# Shaping an antibody interface against Plexin-B3

The target is the IPT/TIG domain of human Plexin-B3: PSIDAVEPLTGPPEGGLALTILGSNLGRAFADVQYAVSVASRPCNPEPSLYRTSARIVCVTSPAPNGTTGPVRVAIKSQPPGISSQHFTYQ

The starting antibody Fv, with each chain numbered sequentially, is: VH: QVQLVQSGAEVKKPGASVKVSCKASGYPFYIFYIHWVRQAPGQGLEWMGRISPKNGYAKYAPRLQDRVTMTRDTSTSTVYMELSSLRSEDTAVYYCARFDHVDYKAYWGQGTTVTVSS VL: DVVMTQSPLSLPVTLGQPASISCKSSQSLENSNSYSRLHWFQQRPGQSPRRLIYKRSKRDSGVPDRFSGSGSGTDFTLKISRVEAEDVGVYYCMQYRVSGSTFGQGTRLEIK

Folding the sequences together gives this model.
């Protein structure tokens, strides 16, 4: 998987924010990505009805302490993880 | 098509409480914040708070946080805003709204008129 | 608590002429990811509000390109390059920080 864009790049520590991940090779079916997404090392829960095969994942952020920062990762079975160049910050 | 449908108009006396509902349809309910915004007659918009339908966490405007509670019911795709200790200045149209970046649109409920009169 | 101050509060404009609305915040709206935490809304008479601009300068879907947003820090501007009759209404800026959101007082745009 390859991540081209992440929107937005900040969100509240409480989580619950919809996060859009655009890229290529983001799975061949939703089952490939259902548990594959993390944001700053916290789960981001993908939404099946907004998934576009290979191209887009929309997921909901988990809570994290204020100031937590890190990349978006898409780790699909048997593939090197896709890692975003920009970091997401909980603030 | 995305819809936010609110409960009907309410007339209340000072000191009472009101609970306005906002039923969402046409999209995955749990993934977008729902905001509450009110507008008194002839006045501007006032942000009241937001709630995450996913986890139920809410953030309230400081002026109102002592009197406002927001909740959700995931089984009916509905959020609620309850305002207690009503005063005449709480007379307003109350809107729920979904703001997001996924389809780059804001969606608003039709508004709920709450009238507080003695 | 972030105070949003709009000017002017009343803006009579001739059809076809430009309009400019200022919004100032009591605290910086910049974030570490190079955008401003500011939206612009329009409320036509008798209607629910409508978002025009998100992230200071990005137009919502279906918003005509005669609307543009600009600014940085604490000073922001909404411009309408050529006012049309359908643009009559009240315009609000809104800041949206993690701690909560605040609207400006509104600017009433009228055709003179």
């Amino acid at each position: 998987p390859s991540i081209d864009a992440v929107e937005p790049l900040t969100g509240p520590p409480e989580g619950g924010l919809a996060l859009t991940i655009l890229g290529s090779n983001l799975g061949r079916a939703f089952a490939d990505v259902q548990y594959a997404v993390s944001v700053a090392s916290r789960p981001c829960n993908p939404e099946p009805s907004l998934y576009r095969t290979s191209a887009r994942i929309v997921c909901v952020t988990s809570p994290a302490p204020n100031g937590t920062t890190g990349p978006v990762r898409v780790a699909i079975k048997s593939q090197p993880p896709g890692i975003s160049s920009q970091h997401f910050t909980y603030q | 098509q995305v819809q936010l449908v609110q409960s009907g108009a309410e007339v209340k006396k000072p000191g009472a409480s009101v609970k306005v509902s906002c039923k969402a349809s046409g999209y995955p309910f749990y993934i977008f914040y729902i905001h509450w915004v009110r507008q008194a007659p002839g006045q501007g918009l006032e942000w009241m708070g937001r709630i995450s339908p996913k986890n139920g966490y809410a953030k309230y405007a400081p002026r109102l946080q002592d009197r406002v509670t927001m909740t959700r019911d995931t089984s009916t795709s509905t959020v609620y805003m309850e305002l207690s200790s009503l005063r005449s200045e709480d007379t307003a149209v109350y809107y729920c709204a979904r703001f997001d970046h996924v389809d780059y649109k804001a969606y608003w409920g039709q508004g709920t008129t709450v009238t507080v009169s003695s | 608590d972030v105070v949003m101050t709009q000017s002017p509060l009343s803006l009579p404009v001739t059809l076809g002429q430009p309009a400019s609305i200022s919004c100032k915040s009591s605290q910086s709206l910049e974030n570490s990811n190079s955008y401003s935490r500011l939206h612009w809304f329009q409320q036509r008479p008798g209607q629910s509000p409508r978002r025009l601009i998100y992230k200071r300068s990005k137009r919502d879907s279906g918003v005509p390109d005669r609307f543009s947003g600009s600014g940085s820090g604490t000073d922001f501007t909404l411009k309408i390059s050529r006012v049309e009759a359908e643009d009559v209404g009240v315009y609000y800026c809104m800041q949206y920080r993690v701690s909560g959101s605040t609207f400006g007082q509104g600017t009433r745009l009228e055709i003179k």

Every structure and binding effect described here, however believable, is computed rather than measured.

## The edge around target Glu7 and Leu9

What happens with light N33T/K55N? Light Asn33 rests against target Leu9, and light Lys55 forms a salt bridge with target Glu7. The mutant is predicted to be damaging, so the starting design remains the running best. Light Thr33 still meets Leu9, but light Asn55 only grazes target Pro8. Losing the charge pair is the likeliest cost.

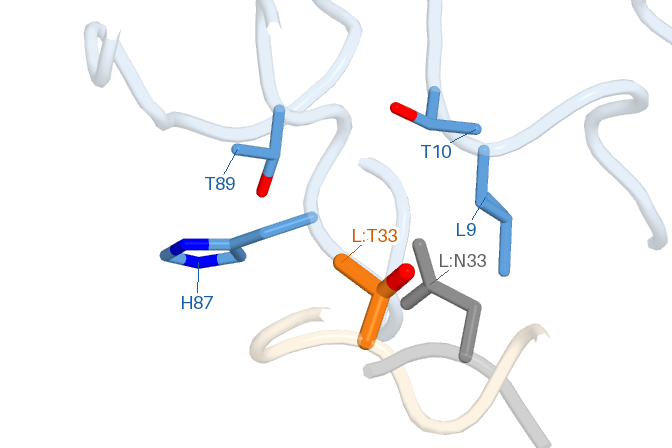
Light N33T, with the old side chain in gray, the new one in orange, and target Leu9, Thr10, His87 and Thr89 in blue. These views use one predicted model apiece and draw its polar contacts as dashes; some don't hold up in repeat predictions, and the text doesn't count them.

How does heavy Y57G/H101N fare? Heavy Tyr57 lies against target Glu14, while heavy His101 touches target Pro8 and hydrogen-bonds to the target's Thr20 and Glu7 backbone. This pair is predicted to be advantageous and becomes the running best. Heavy Gly57 hardly reaches Glu14, and heavy Asn101 bonds to the backbone of target Ala18. Smaller residues may help the loops settle, though neither mutation can be credited alone.

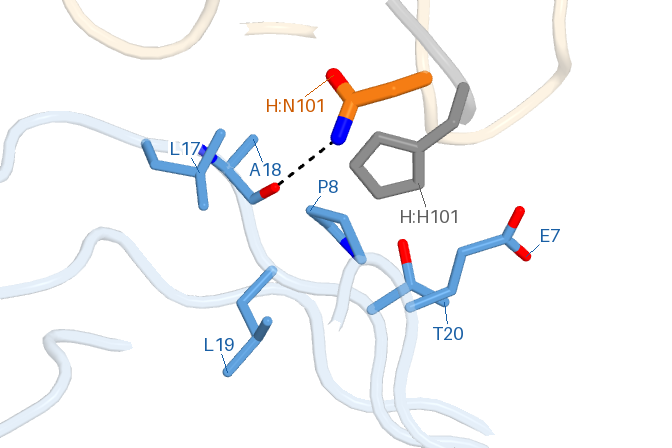
Heavy H101N beside target Glu7, Pro8, Ala18 and Thr20.

What about heavy D103E/Y104G with light R37Y? Heavy Asp103 forms a salt bridge with target Arg56, heavy Tyr104 hydrogen-bonds to target Glu7, and light Arg37 has no consistent partner. The combination is predicted to be severely damaging. The antibody cannot be placed reliably, so there are no new contacts to read. One possibility is that glycine in place of a large ring loosens the third heavy loop.

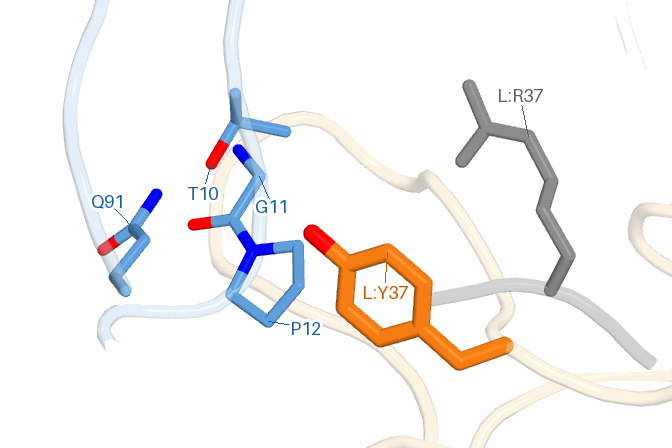
Light R37Y near target Thr10, Pro12 and Gln91, with the old binder laid onto the new pose.

## The patch around target Val60 and the neighboring loops

What if light R37Y comes with heavy I31V/V102I instead? Heavy Ile31 contacts target Glu47 and Val60, heavy Val102 contacts target Val58, and light Arg37 is unengaged. Predicted to be advantageous, this mutant takes over as the running best. Heavy Val31 adds target Ala18 to its neighbors, heavy Ile102 stays on Val58, and light Tyr37 reaches target Thr10. Nearby, light Tyr35 gains contact with target Leu9 and a hydrogen bond to target Glu7. A closer fit across both chains probably explains the gain.

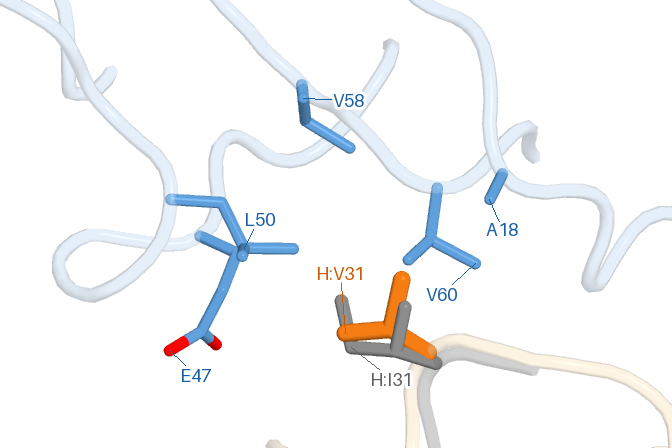
Heavy I31V among target Ala18, Glu47, Leu50, Val58 and Val60.

Does heavy D103E with light N33G/K58N change anything? Of the original residues, only light Asn33 now holds a steady contact, with target Leu9. The mutations are predicted to be tolerated, making little difference, and are not kept. Light Gly33 only brushes Leu9, heavy Glu103 skims target Leu50, and light Asn58 stays clear. Contacts gained and lost elsewhere may cancel out.

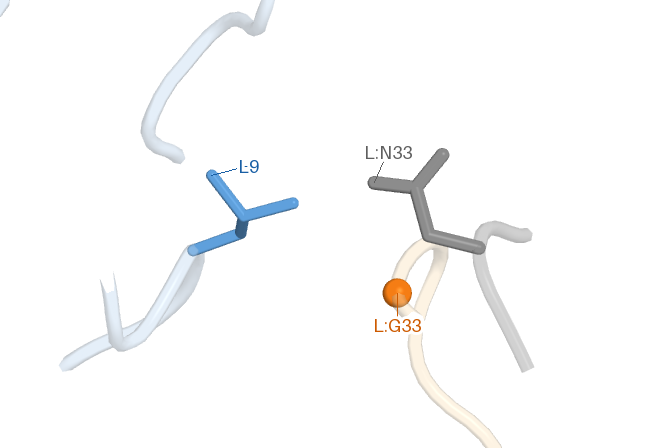
Light N33G beside target Leu9, with the old binder laid onto the new pose.

What comes of heavy Y33I with light R97E? Heavy Tyr33 covers target Pro12, Gly16 and Leu17 and hydrogen-bonds to the backbone of target Gly15. Light Arg97 just reaches target Thr10 and Gln91. The prediction is that the pair is tolerated but neutral, so the running best stands. Heavy Ile33 retains only Leu17, while light Glu97 bonds to Thr10 and heavy Ser52 to the Gly16 backbone. These new hydrogen bonds may offset the missing ring.

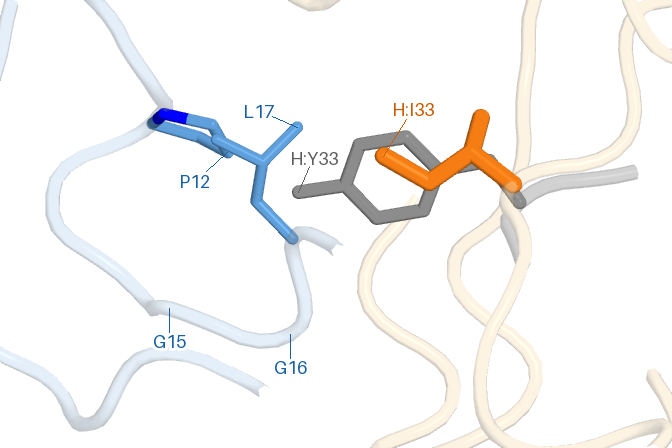
Heavy Y33I facing target Pro12, Gly15, Gly16 and Leu17.

How does the interface respond to heavy V31R with light R97T? Heavy Val31 sits among target Ala18, Glu47 and Val60, and light Arg97 grazes target Thr10 and Gln91. The predicted effect is strongly damaging. The antibody shifts: heavy Arg31 bonds to the target backbone at Gly16 and Ala18, light Thr97 finds no partner, and heavy Pro28 and Phe32 leave target Leu50. A long, charged side chain may fit this largely nonpolar patch poorly.

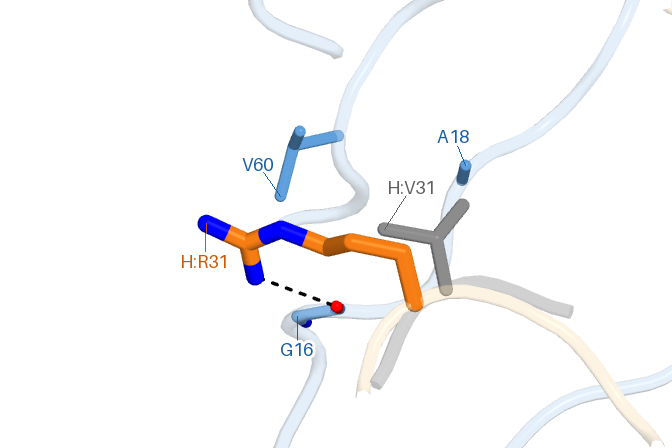
Heavy V31R with target Gly16, Ala18 and Val60, the old binder overlaid on the new pose.

What do heavy P28V/K54L and light Y37I do together? Heavy Pro28 touches target Glu47 and Leu50, heavy Lys54 leans on target Val60, and light Tyr37 meets target Thr10. They are predicted to be damaging. Heavy Val28 keeps only Glu47, heavy Leu54 makes glancing contacts, and light Ile37 loses Thr10. Packing thins at all three sites, so the cost may be shared.

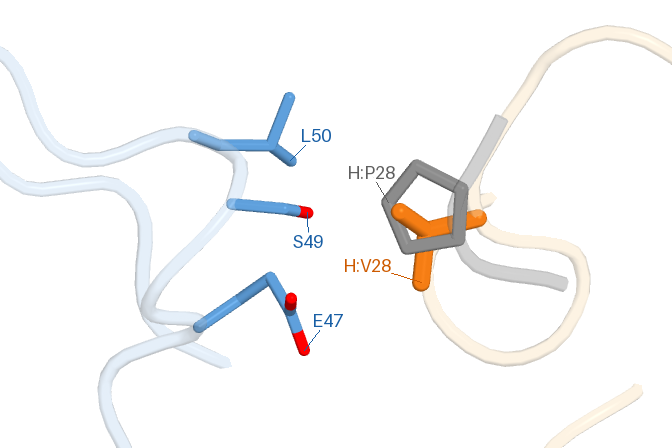
Heavy P28V next to target Glu47, Ser49 and Leu50.

## The target's stretch from Glu7 to Leu17

What is the effect of heavy N55P with light K55R? Heavy Asn55 hydrogen-bonds to the backbone of target Glu14, and light Lys55 pairs with target Glu7. This mutant is predicted to be highly damaging, and no trustworthy binding arrangement emerges. Proline cannot donate a hydrogen bond and restricts the loop, making it a plausible cause, although the bulkier arginine may contribute despite keeping the charge.

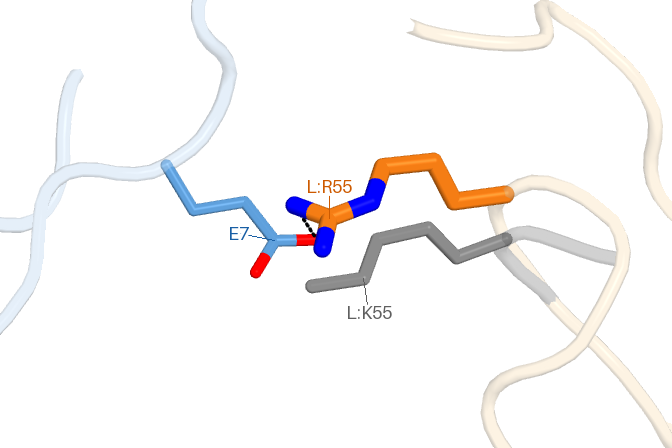
Light K55R beside target Glu7.

Where does heavy Y33A with light N31G/Y35N lead? Heavy Tyr33 lies along the target loop from Pro12 to Leu17, and light Asn31 brushes target Leu9. Light Tyr35 bonds to target Glu7 while covering target Pro8 and Leu9. The result is predicted to be severely damaging, with the antibody's position left uncertain. Removing both aromatic rings probably strips away too much packing surface.

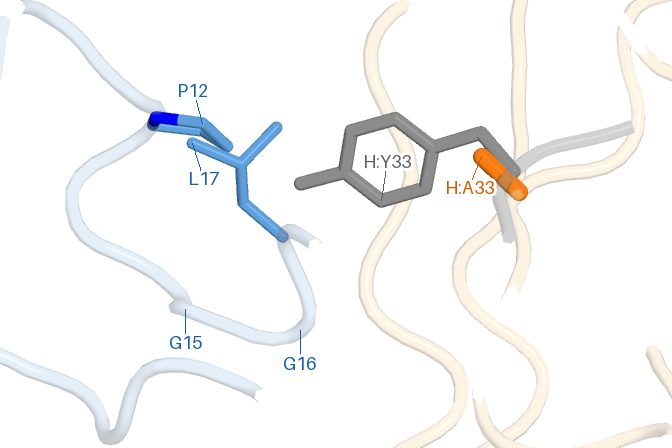
Heavy Y33A opposite target Pro12, Gly15, Gly16 and Leu17.

## The strands and helix near target Leu50

What about heavy V31I with light E30L? Heavy Val31 contacts target Ala18, Glu47 and Val60, whereas light Glu30 has no stable contact. The pair is predicted to be strongly damaging. Heavy Ile31 keeps the same neighbors and light Leu30 stays off the target, so local contacts do not explain the size of the drop. Elsewhere, heavy Tyr33 and light Tyr35 lose their hydrogen bonds, which suggests an indirect effect.

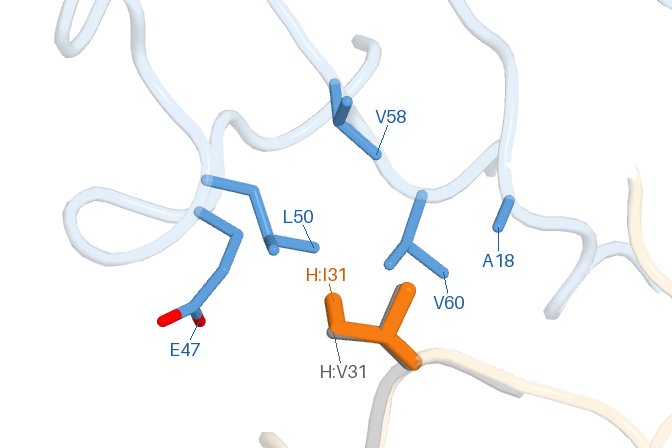
Heavy V31I surrounded by target Ala18, Glu47, Leu50, Val58 and Val60.

How does heavy N101K/I102M play out? In the running best, heavy Asn101 hydrogen-bonds to target Glu7 and heavy Ile102 presses against target Val58. The mutations are predicted to be highly damaging and yield no dependable model of the complex. Lysine could in principle pair with Glu7, but these longer, more flexible side chains may not fit here.

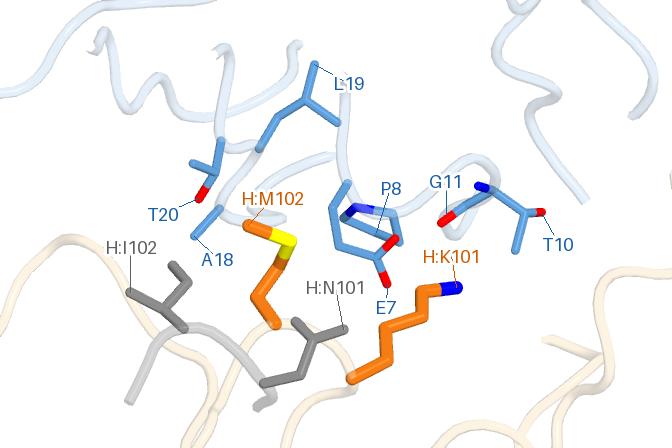
Heavy N101K/I102M near target Glu7, Pro8, Ala18 and Thr20, with the old binder laid onto the new pose.

What follows from heavy P28Y with light K55Y? Heavy Pro28 rests on target Glu47 and Leu50, and light Lys55 holds the salt bridge to target Glu7. A severely damaging effect is predicted. The antibody moves, putting heavy Tyr28 on target Pro48 and light Tyr55 on target Leu17, while heavy Phe32 leaves target Ala18 and Leu50. Added bulk and the lost charge could both drive the shift.

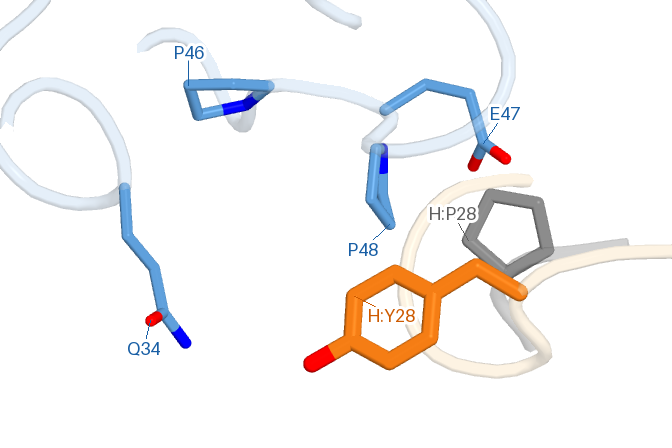
Heavy P28Y near target Pro46, Glu47 and Pro48, the old binder overlaid on the new pose.

## The aromatic rings of the first light and heavy loops

What does light Y35V/S99I do? Light Tyr35 spans target Glu7, Pro8 and Leu9, and light Ser99 skims target Pro12. This mutant is predicted to be damaging. Light Val35 and Ile99 make only faint contacts, light Tyr37 leaves target Thr10, and light Lys55 loses its salt bridge. Heavy Asp103 regains its bridge to target Arg56, but that apparently cannot make up for the looser light chain.

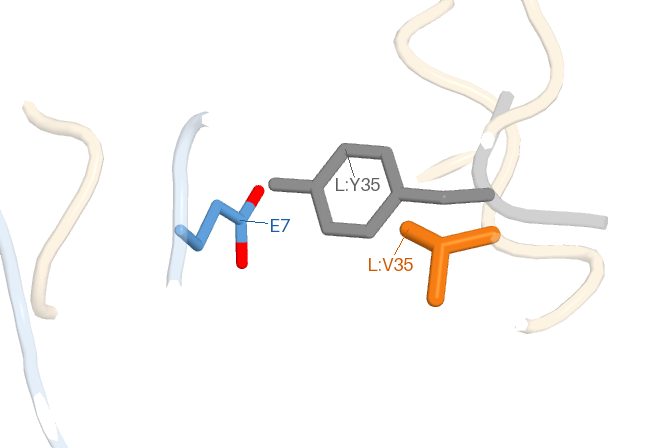
Light Y35V beside target Glu7, with the old binder laid onto the new pose.

How does heavy V31L/Y33F/S52A compare? Heavy Val31 meets target Ala18, Glu47 and Val60, heavy Tyr33 bonds to target Gly15 and covers its loop, and heavy Ser52 grazes target Gly16. The trio is predicted to be strongly damaging. Heavy Phe33 keeps the ring contacts without the bond, and heavy Ala52 still grazes Gly16. Heavy Leu31 reaches target Leu50 as heavy Pro28 and Phe32 lose it, so leucine may be crowding its neighbors.

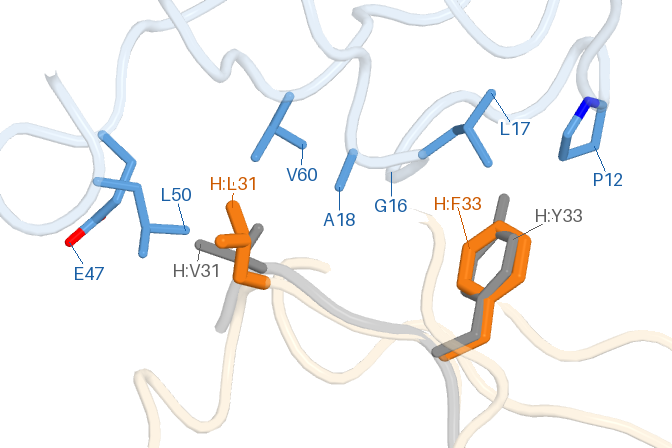
Heavy V31L/Y33F with target Pro12, Leu17, Ala18, Glu47, Leu50 and Val60.

And heavy Y33F/D103E? Heavy Tyr33 has its hydrogen bond to target Gly15 and its ring on the surrounding loop, while heavy Asp103 has no lasting contact. This pair is predicted to be advantageous and is carried forward as the running best. Heavy Phe33 still covers target Pro12, Gly16 and Leu17, heavy Glu103 remains unengaged, and light Tyr35 loses its bond to target Glu7. The contacts do not explain the gain, but they suggest that both hydrogen bonds are dispensable.

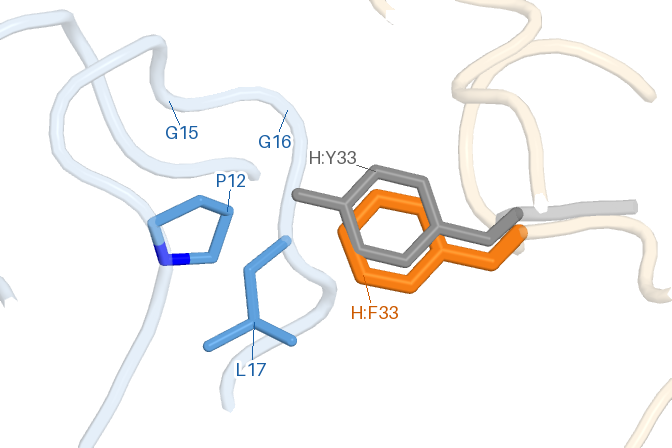
Heavy Y33F against target Pro12, Gly15, Gly16 and Leu17.

What happens with heavy Y30T and light V98I? Heavy Tyr30 hydrogen-bonds to target Glu47 and lies against both it and target Val60, while light Val98 has no steady partner. The mutant is predicted to be damaging and is set aside. Heavy Thr30 scarcely reaches Val60, and light Ile98 adds no contact. Threonine is probably too short to replace the ring.

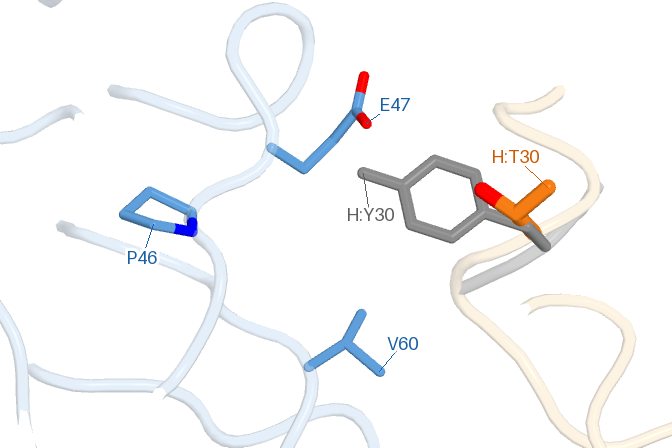
Heavy Y30T near target Pro46, Glu47 and Val60.

## The whole interface

The best design overall carries heavy I31V/Y33F/Y57G/H101N/V102I/D103E and light R37Y. Together these mutations are predicted to be strongly advantageous over the start, and the interface is modelled with confidence.

Its sequence is: VH: QVQLVQSGAEVKKPGASVKVSCKASGYPFYVFFIHWVRQAPGQGLEWMGRISPKNGGAKYAPRLQDRVTMTRDTSTSTVYMELSSLRSEDTAVYYCARFDNIEYKAYWGQGTTVTVSS VL: DVVMTQSPLSLPVTLGQPASISCKSSQSLENSNSYSYLHWFQQRPGQSPRRLIYKRSKRDSGVPDRFSGSGSGTDFTLKISRVEAEDVGVYYCMQYRVSGSTFGQGTRLEIK

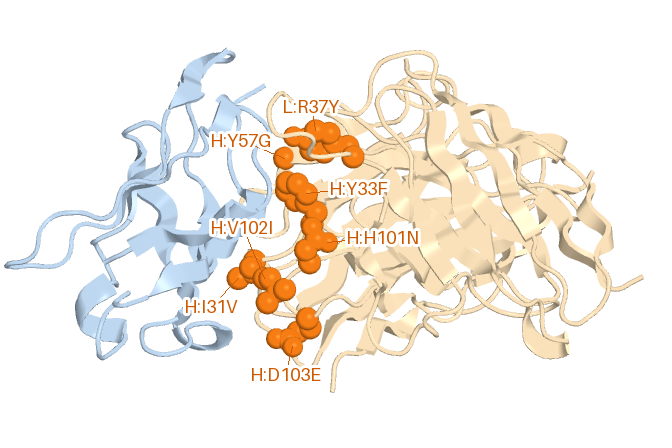
The final complex, with the target in pale blue, the binder in pale orange, and side chains that differ from the start as orange spheres.

The predictions favor compact, mostly nonpolar packing over target Ala18, Leu50, Val58 and Val60. Heavy Pro28, Val31, Phe32 and Ile102 supply it, helped by heavy Lys54 and by heavy Tyr30, which also bonds to target Glu47. Along the target loop from Pro12 to Leu17, they favor a sizable hydrophobic residue at heavy 33, with no need for a hydroxyl, alongside the backbone hydrogen bond from heavy Asn55.

From target Glu7 to Thr10, the favored arrangement has light Lys55 supplying a salt bridge, aromatic rings at light 35 and 37, and a small polar residue at heavy 101.

Because the mutations always come in groups, the warnings for single positions are inferences. The predictions argue against enlarging heavy 31, lengthening heavy 101 and 102 together, replacing heavy Pro28 or light Lys55, putting proline at heavy 55, and trading the rings at heavy 30, heavy 104 or light 35 for small residues.